# Fitting a nanobody to the mosquito protein AAEL012544-PA

The target is AAEL012544-PA from the mosquito Aedes aegypti, possibly represented here by a single domain. The site is made of helices and neighbouring loops, where hydrophobic side chains lie among positively charged ones.

Target sequence: MATADAKMNPSISSAGVQAGTPKTLNFGVFENYVAGDDFEVYEERMTQHFLLHDVPEERKVAFLLTPLGMDTYAILKKLLQPVNPSTKRYERLVLTLKRHFRQK

The binder is a 121-residue nanobody with three binding loops, CDR1 to CDR3. Residues are numbered sequentially along each chain, without an antibody numbering scheme.

Starting nanobody: QVQLVETGGGSVQAGDSLTLSCAASERTSSFAALGWYRQVPGKEREPVAALLRFLDEANYADSVEGRFTISRDNAKNTMYLRMSSLKPEDTAVYYCAAIAMRSGLKLYMYWGQGTQVTVSS

In silico complex, binder last:
């Protein structure tokens, strides 16, 4: 018998209780890079952050690019044209930045 | 002060190959990057290919990947763009460009005067 298929009390649909809160991945926050600082030191500290928070390989590029700041990101874009920095592997981006800032 | 001079442009048929050259007044090994851009009248200049010096890494626009190859000859202070399987859409003025690091770690961009490439169907 389809009592639930009969004319339903709206209370069943009004019990649209939301499923549990979606799980959010949190890999912590890392300090912004200041253009001109020793990028090798910055990268060493970021590597420790990845270890501490178990940051997966596929997240490392976004994690690196986010705190770079506008000036550093613009440098990277100019050096890597025509490709977008986000399409490069983490190791290539790190090498590019290390070489650029090592020339002090 | 940096002077870049393009040569090798011209008119060709679709499917042909053409090689552009860019002679630099400074050693090509002194630039952070070397590249080729192109411009169709009425549109903005767009990047086509670039060579990142420190990693000897070439990057290409999607529209030319697999058909164009950028290279350099440091002994001749010359950069090249070998263009194969040319299409009418490749018709443009091609500019060579160099990115140099100058005082204060700033990047400066230098341009050649351009060379015309015309591809007829």
């Amino acid at each position: 018998m389809a009592t639930a298929d009969a004319k339903m009390n709206p209370s069943i649909s009004s019990a649209g209780v939301q499923a549990g809160t979606p799980k959010t991945l949190n890999f912590g926050v890392f300090e912004n890079y200041v253009a001109g600082d020793d990028f090798e030191v910055y990268e060493e500290r970021m590597t420790q952050h990845f270890l501490l928070h178990d940051v997966p390989e596929e997240r490392k590029v976004a994690f690196l690019l986010t705190p770079l700041g506008m000036d550093t990101y613009a440098i990277l874009k100019k050096l890597l044209q025509p490709v977008n920095p986000s399409t490069k592997r983490y190791e290539r981006l790190v090498l590019t930045l290390k070489r650029h800032f090592r020339q002090k | 002060q940096v002077q870049l001079v393009e040569t090798g442009g011209g008119s060709v048929q679709a499917g042909d190959s053409l090689t552009l050259s860019c002679a630099a007044s400074e050693r090509t090994s002194s630039f952070a990057a070397l590249g080729w851009y192109r411009q169709v009248p009425g549109k903005e200049r767009e990047p086509v290919a670039a060579l990142l010096r420190f990693l000897d890494e070439a990057n290409y626009a999607d529209s030319v990947e697999g058909r164009f190859t950028i290279s350099r000859d440091n002994a001749k202070n010359t950069m090249y763009l070998r263009m194969s399987s040319l299409k009418p859409e490749d018709t443009a003025v091609y500019y060579c460009a160099a990115i140099a690091m100058r005082s204060g770690l700033k990047l400066y961009m230098y341009w050649g005067q351009g060379t015309q490439v015309t591809v007829s169907s």

Every structure and every change in binding described here is computed, not measured. Each design makes substitutions in the incumbent, the best nanobody so far, and is compared with it.

## Design 1

Is the predicted effect of L52Y on affinity positive, negative, or null?

Result: Strongly negative. The binder's Leu52, in CDR2, rests against the target's Leu79. With tyrosine there, no reliable complex emerges, suggesting that a large, hydroxyl-bearing ring fits this hydrophobic spot poorly. The starting nanobody remains the incumbent.

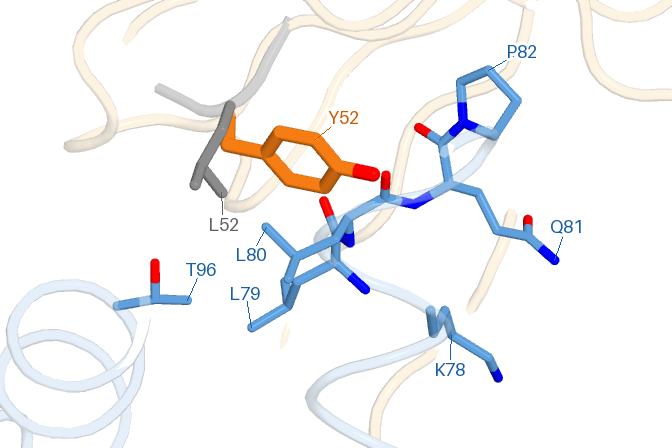
L52Y laid onto the earlier pose near target Leu79 and Gln81, with the old side chain gray, the new one orange and target residues blue. Throughout, dashed lines are the polar contacts of just the one model drawn; a bond that most other predictions lack is treated as absent in the text.

## Design 2

Is the N59S/L107S variant predicted to bind the target more strongly?

Result: No, it appears to bind far more weakly. In the incumbent, CDR2's Asn59 touches the target's Val83 and hydrogen-bonds to its Lys88, while CDR3's Leu107 lies against target Ile75 and Lys78. The variant cannot be placed with confidence. Serine may be too short for either role, but the two effects cannot be separated. Neither substitution is kept.

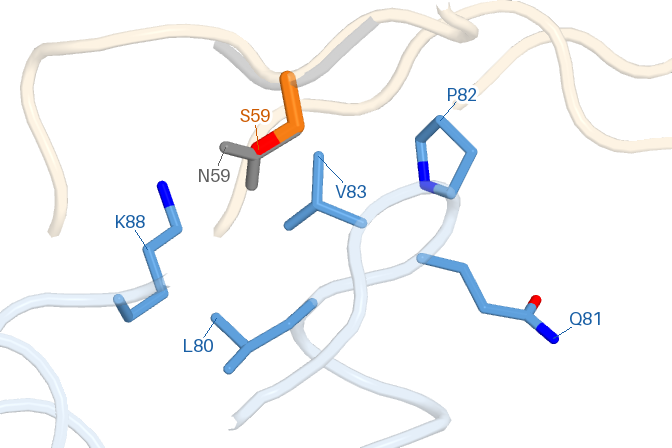
N59S laid onto the earlier pose, near target Val83 and Lys88.

## Design 3

Would L105S strengthen the binder's modelled grip on the target?

Result: No, predicted binding stays roughly where it was. Leu105 in CDR3 contacts the target's Phe101, whereas serine hydrogen-bonds to the target's Lys104. The polar contact may offset the lost hydrophobic one, or neither may matter much. The incumbent stands.

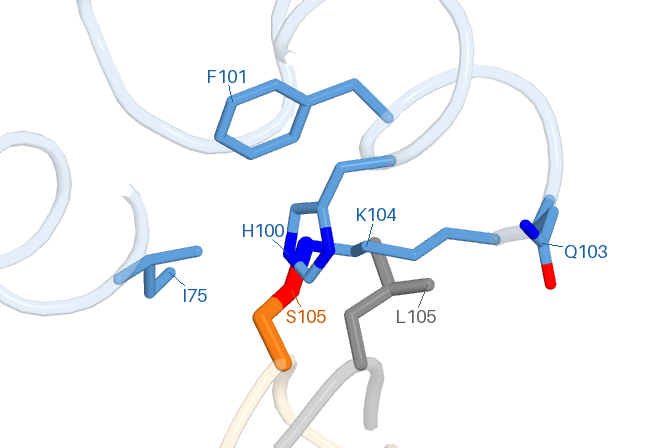
L105S with target Phe101 and Lys104.

## Design 4

Is E57D/N59Q expected to render the binder less effective at binding?

Result: Yes, far less effective. CDR2's Glu57 forms salt bridges with the target's Lys88 and Arg92, and Asn59 also bonds to Lys88. These substitutions preserve the chemical groups but shorten one side chain and lengthen the other, and the binding arrangement becomes uncertain. Exact reach probably matters at one position or both. The pair is dropped.

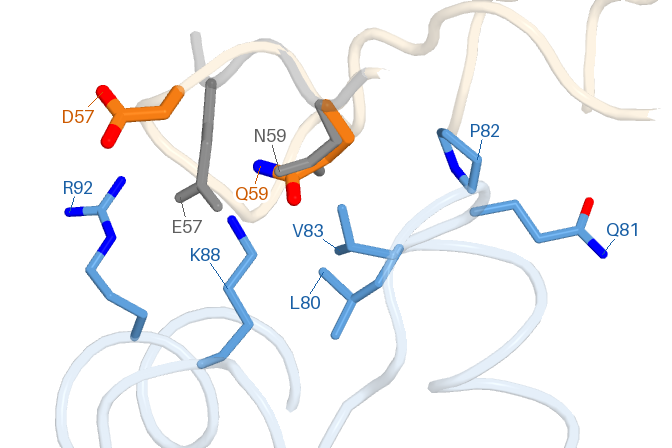
E57D/N59Q laid onto the earlier pose, near target Val83, Lys88 and Arg92.

## Design 5

If the binder carried M101K, would its predicted binding get stronger?

Result: Yes, much stronger. Met101 in CDR3 leans on the target's His100 and Gln103. Lysine keeps the His100 contact and adds a hydrogen bond to that residue's backbone. Its amino group can donate to a backbone carbonyl, which methionine's side chain cannot, and this plausibly helps anchor the loop.

Elsewhere, the binder's Leu105 gains a backbone hydrogen bond with His100, its Leu55 leaves target Thr96, and its Arg53 comes close to target Arg99. The M101K variant becomes the incumbent.

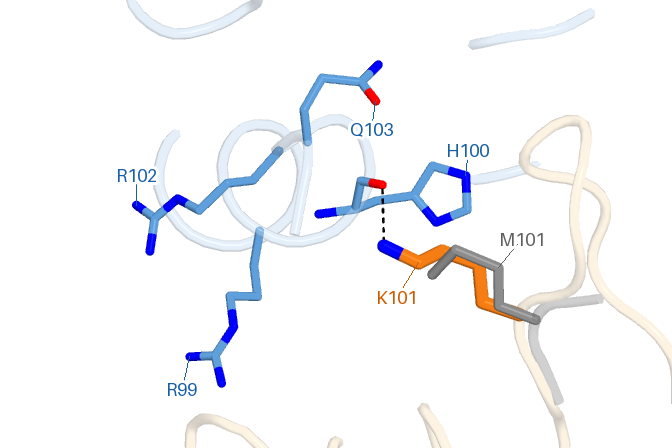
M101K with target Arg99, His100 and Gln103.

## Design 6

Is binding predicted to be tighter or looser after R53V?

Result: Tighter. Arg53 in CDR2 puts a positive charge near the target's positive Arg99. Valine is neutral and makes no lasting contact with the target, so the gain most likely comes from relieving repulsion. R53V joins M101K in the incumbent.

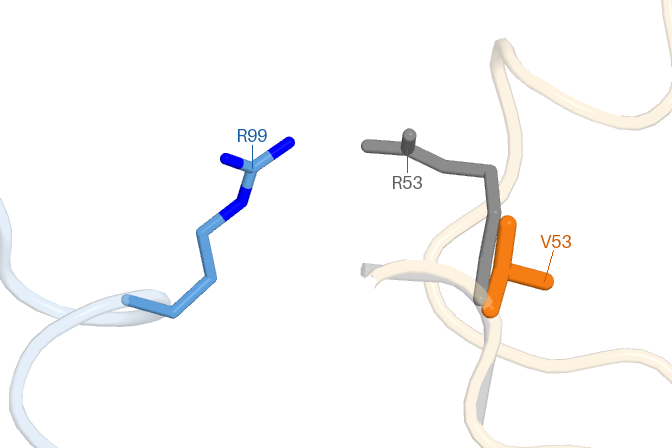
R53V with target Arg99.

## Design 7

Is the computed effect of G104P on affinity positive, negative, or null?

Result: Essentially null. CDR3's Gly104 has no consistent target contact, while proline rests on the target's Phe101 and makes a backbone hydrogen bond with its His100. The binder's Phe54 gains contacts with target Arg99 and His100 but leaves Leu95, and Leu55 regains Thr96. Meanwhile, hydrogen bonds from binder Lys101 to the Arg99 backbone and from the Leu105 backbone to His100 disappear. Gains and losses seem to cancel, and the incumbent is unchanged.

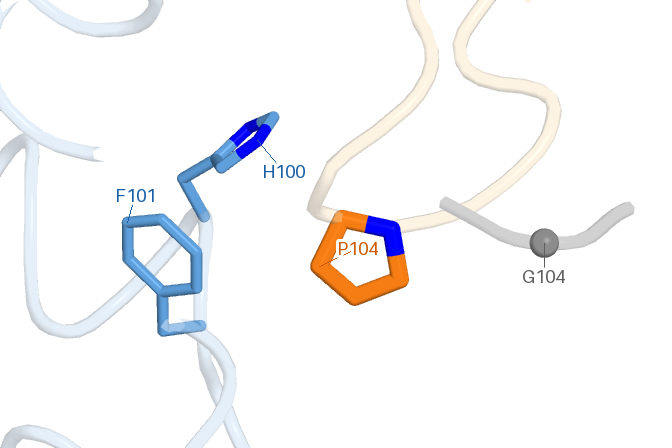
G104P with target His100 and Phe101, the old binder laid onto the new pose.

## Design 8

Is the M109D variant predicted to bind the target more strongly?

Result: No, it appears to bind more weakly. Met109 in CDR3 does not regularly touch the target, and aspartate adds a salt bridge with the target's Lys78. The binder's Phe54 also trades its Leu95 contact for a backbone hydrogen bond with Arg99. These contacts do not explain the loss, though a new salt bridge need not repay the cost of shedding water. Met109 stays.

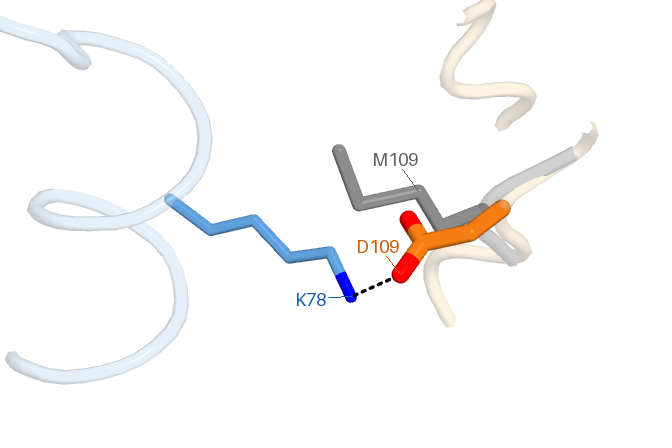
M109D with target Lys78.

## Design 9

Would N59Y/L107F be expected to strengthen the binder's grip?

Result: No, it greatly weakens the predicted grip. The incumbent's Asn59 meets target Val83 and Lys88, and its Leu107 now nestles among target Ile75, Lys78, Leu79 and His100. With aromatic rings at both positions, no dependable binding geometry is found. Either ring could be too bulky, and neither is retained.

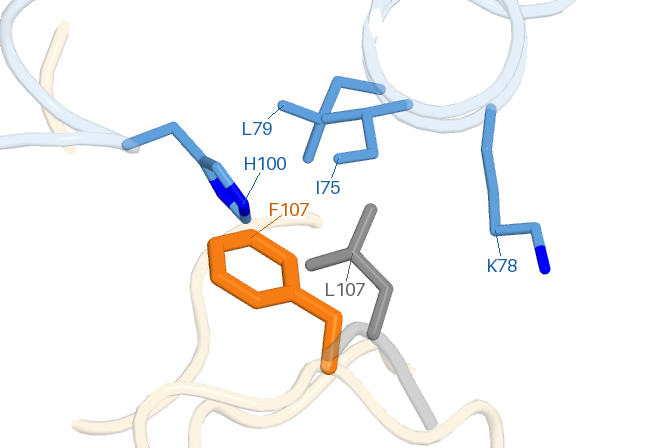
L107F laid onto the earlier pose, near target Ile75, Lys78, Leu79 and His100.

## Design 10

Does L107F alone render the binder less effective in the predictions?

Result: Yes, much less effective. Phenylalanine touches the same target residues as leucine, but the binder's Lys101 loses its hydrogen bond to the Arg99 backbone and its Leu105 loses the bond to His100. Phe54 again swaps Leu95 for a bond to Arg99. Similar shifts are harmless in design 7, so the contacts leave the size of the loss unexplained; the flat ring may simply fit worse. L107F could account for design 9 by itself, leaving N59Y unjudged. Leu107 stays.

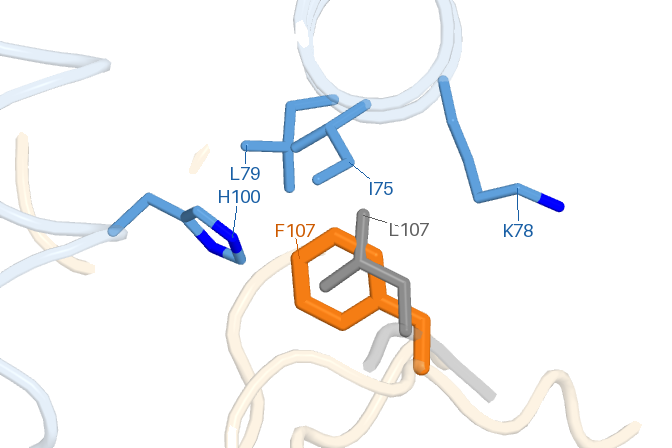
L107F with target Ile75, Lys78, Leu79 and His100.

## Design 11

If the binder carried A33V/G104P, would its computed binding get stronger?

Result: Yes, it would get stronger. Ala33 in CDR1 only grazes the target's Leu79, whereas the larger valine sits against it. The binder's Ala50 also gains contact with target Gln81. Pro104 meets target His100 and Phe101, with much the same exchange of neighbouring contacts as in design 7.

Since G104P alone makes little difference to this incumbent, the gain points to Val33 filling space beside Leu79, either independently or in concert with the proline. Both substitutions pass into the new incumbent.

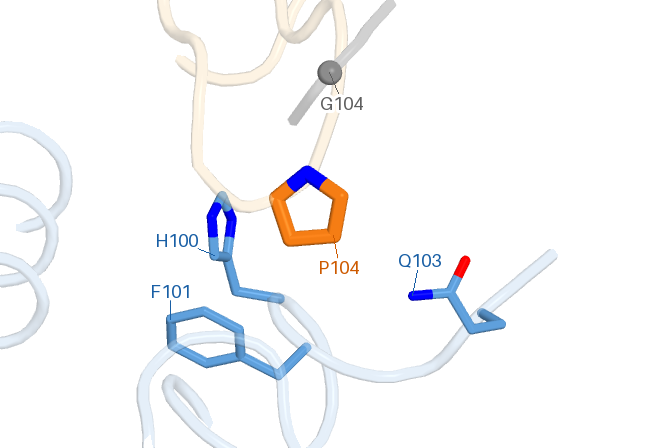
G104P with target His100, Phe101 and Gln103, the old binder laid onto the new pose.

## Design 12

Tighter or looser predicted binding after L52N/L105D?

Result: Far looser. Asn52 hydrogen-bonds to the backbone of target Leu79 but gives up leucine's hydrophobic contact with it. The incumbent's Leu105 now lies on target Ala35, whereas aspartate merely brushes Ile75. The binder's Phe54 loses Thr96 and His100 and its Leu55 loses Arg99, although Leu107 gains His100. New polar groups seem a poor trade for this packing, but neither substitution can be singled out. Both are discarded.

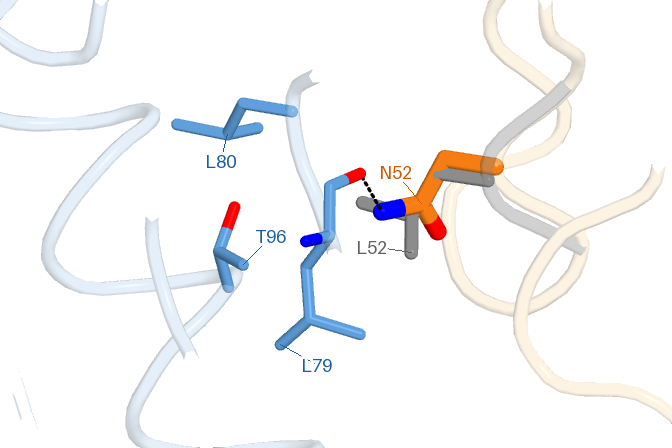
L52N with target Leu79, Leu80 and Thr96.

## Design 13

Is the effect of N59G on modelled affinity positive, negative, or null?

Result: Negative, by a wide margin. Glycine removes the side chain that touches target Val83 and bonds to Lys88, and the complex no longer has a trustworthy predicted structure. This lone substitution suggests that Asn59 matters in its own right, although glycine may also loosen the binder's backbone. Asparagine is retained.

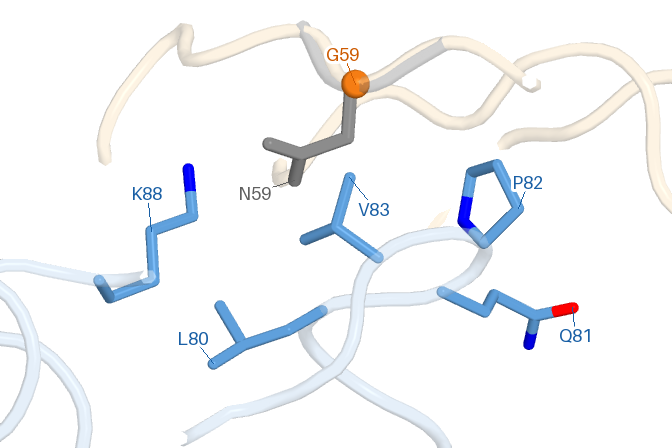
N59G laid onto the earlier pose, near target Val83 and Lys88.

## Design 14

Is the L107D variant predicted to bind the target more strongly?

Result: No, it appears weaker. Leu107 lies against target Ile75 and Lys78, but aspartate holds no contact, despite its charge being opposite to the lysine's. The binder's Lys101 and Pro104 also lose their hold on target His100. Taken with design 10, this suggests that leucine's hydrophobicity and shape together help seat CDR3. The incumbent stands.

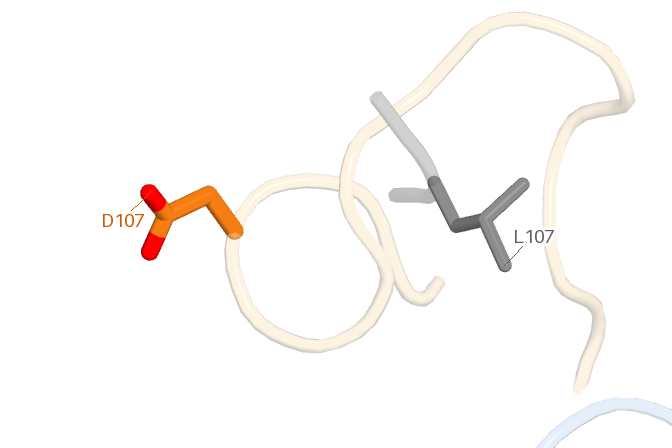
L107D, with the old binder laid onto the new pose and no target residue close enough to be drawn.

## Design 15

Would F54W/L105F strengthen the predicted grip on the target?

Result: No, it weakens the grip. CDR2's Phe54 covers target Thr96, Arg99 and His100. Tryptophan keeps the backbone hydrogen bond with Arg99 but exchanges His100 for Leu95. Phe105 adds target Gly36 and Phe101 to leucine's Ala35 contact. The binder's Asn59 gains a bond to the target's Leu80 backbone, while its Leu55 loses Arg99. The contacts give no clear cause for the decline, and neither substitution is carried forward.

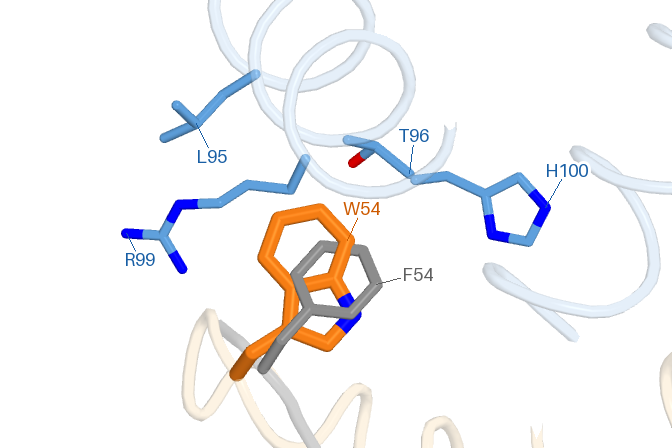
F54W with target Leu95, Thr96, Arg99 and His100.

## Design 16

Is A50T/L105Y expected to make the binder less effective at binding?

Result: No, it is about equally effective. Threonine in CDR2 keeps Ala50's contact with target Gln81 and adds a hydrogen bond to its backbone. Tyr105 spreads from target Ala35 to Asp71, Thr72, Ile75 and Phe101, hydrogen-bonding to Thr72. The binder's Ala61, however, leaves target Pro82. The broader interface brings no evident gain, and the incumbent stays.

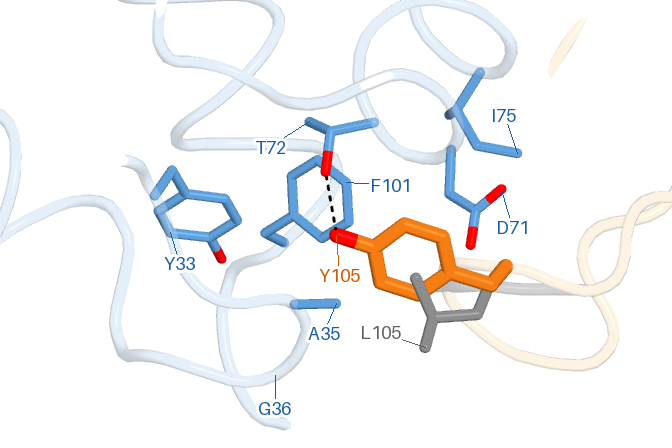
L105Y with target Ala35, Asp71, Thr72, Ile75 and Phe101.

## What the target wants from a binder

The best nanobody is design 11, carrying A33V/R53V/M101K/G104P. It has a confidently modelled interface and is predicted to bind far better than the start.

Final nanobody: QVQLVETGGGSVQAGDSLTLSCAASERTSSFAVLGWYRQVPGKEREPVAALLVFLDEANYADSVEGRFTISRDNAKNTMYLRMSSLKPEDTAVYYCAAIAKRSPLKLYMYWGQGTQVTVSS

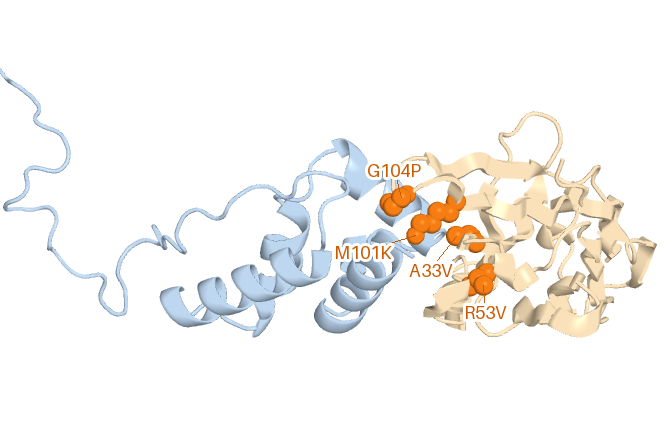
The whole final complex, with the target pale blue, the binder pale orange and side chains that differ from the start as orange spheres.

The predictions favor medium-sized aliphatic side chains over the target's Ile75, Lys78 and Leu79, supplied by the binder's Val33, Leu52 and Leu107. Around target Thr96 to Phe101, they favor a hydrogen-bond donor, binder Lys101, aimed at the His100 backbone, alongside packing from Phe54, Leu55 and Pro104. Binder position 53 does better with neutral valine than with arginine.

The target's Lys88 and Arg92 appear to suit the acidic Glu57 and the amide of Asn59. Framework residues Tyr37, Pro47 and Ala61 meet target Gln81 and Pro82, though no design tests them. Binder position 105 seems more forgiving, accepting serine or, together with Thr50, tyrosine.

The predictions argue against aromatic rings at binder positions 52 and 107, removing the Asn59 side chain, placing positive charge beside target Arg99, and putting aspartate at 107 or 109, even with the target's Lys78 nearby.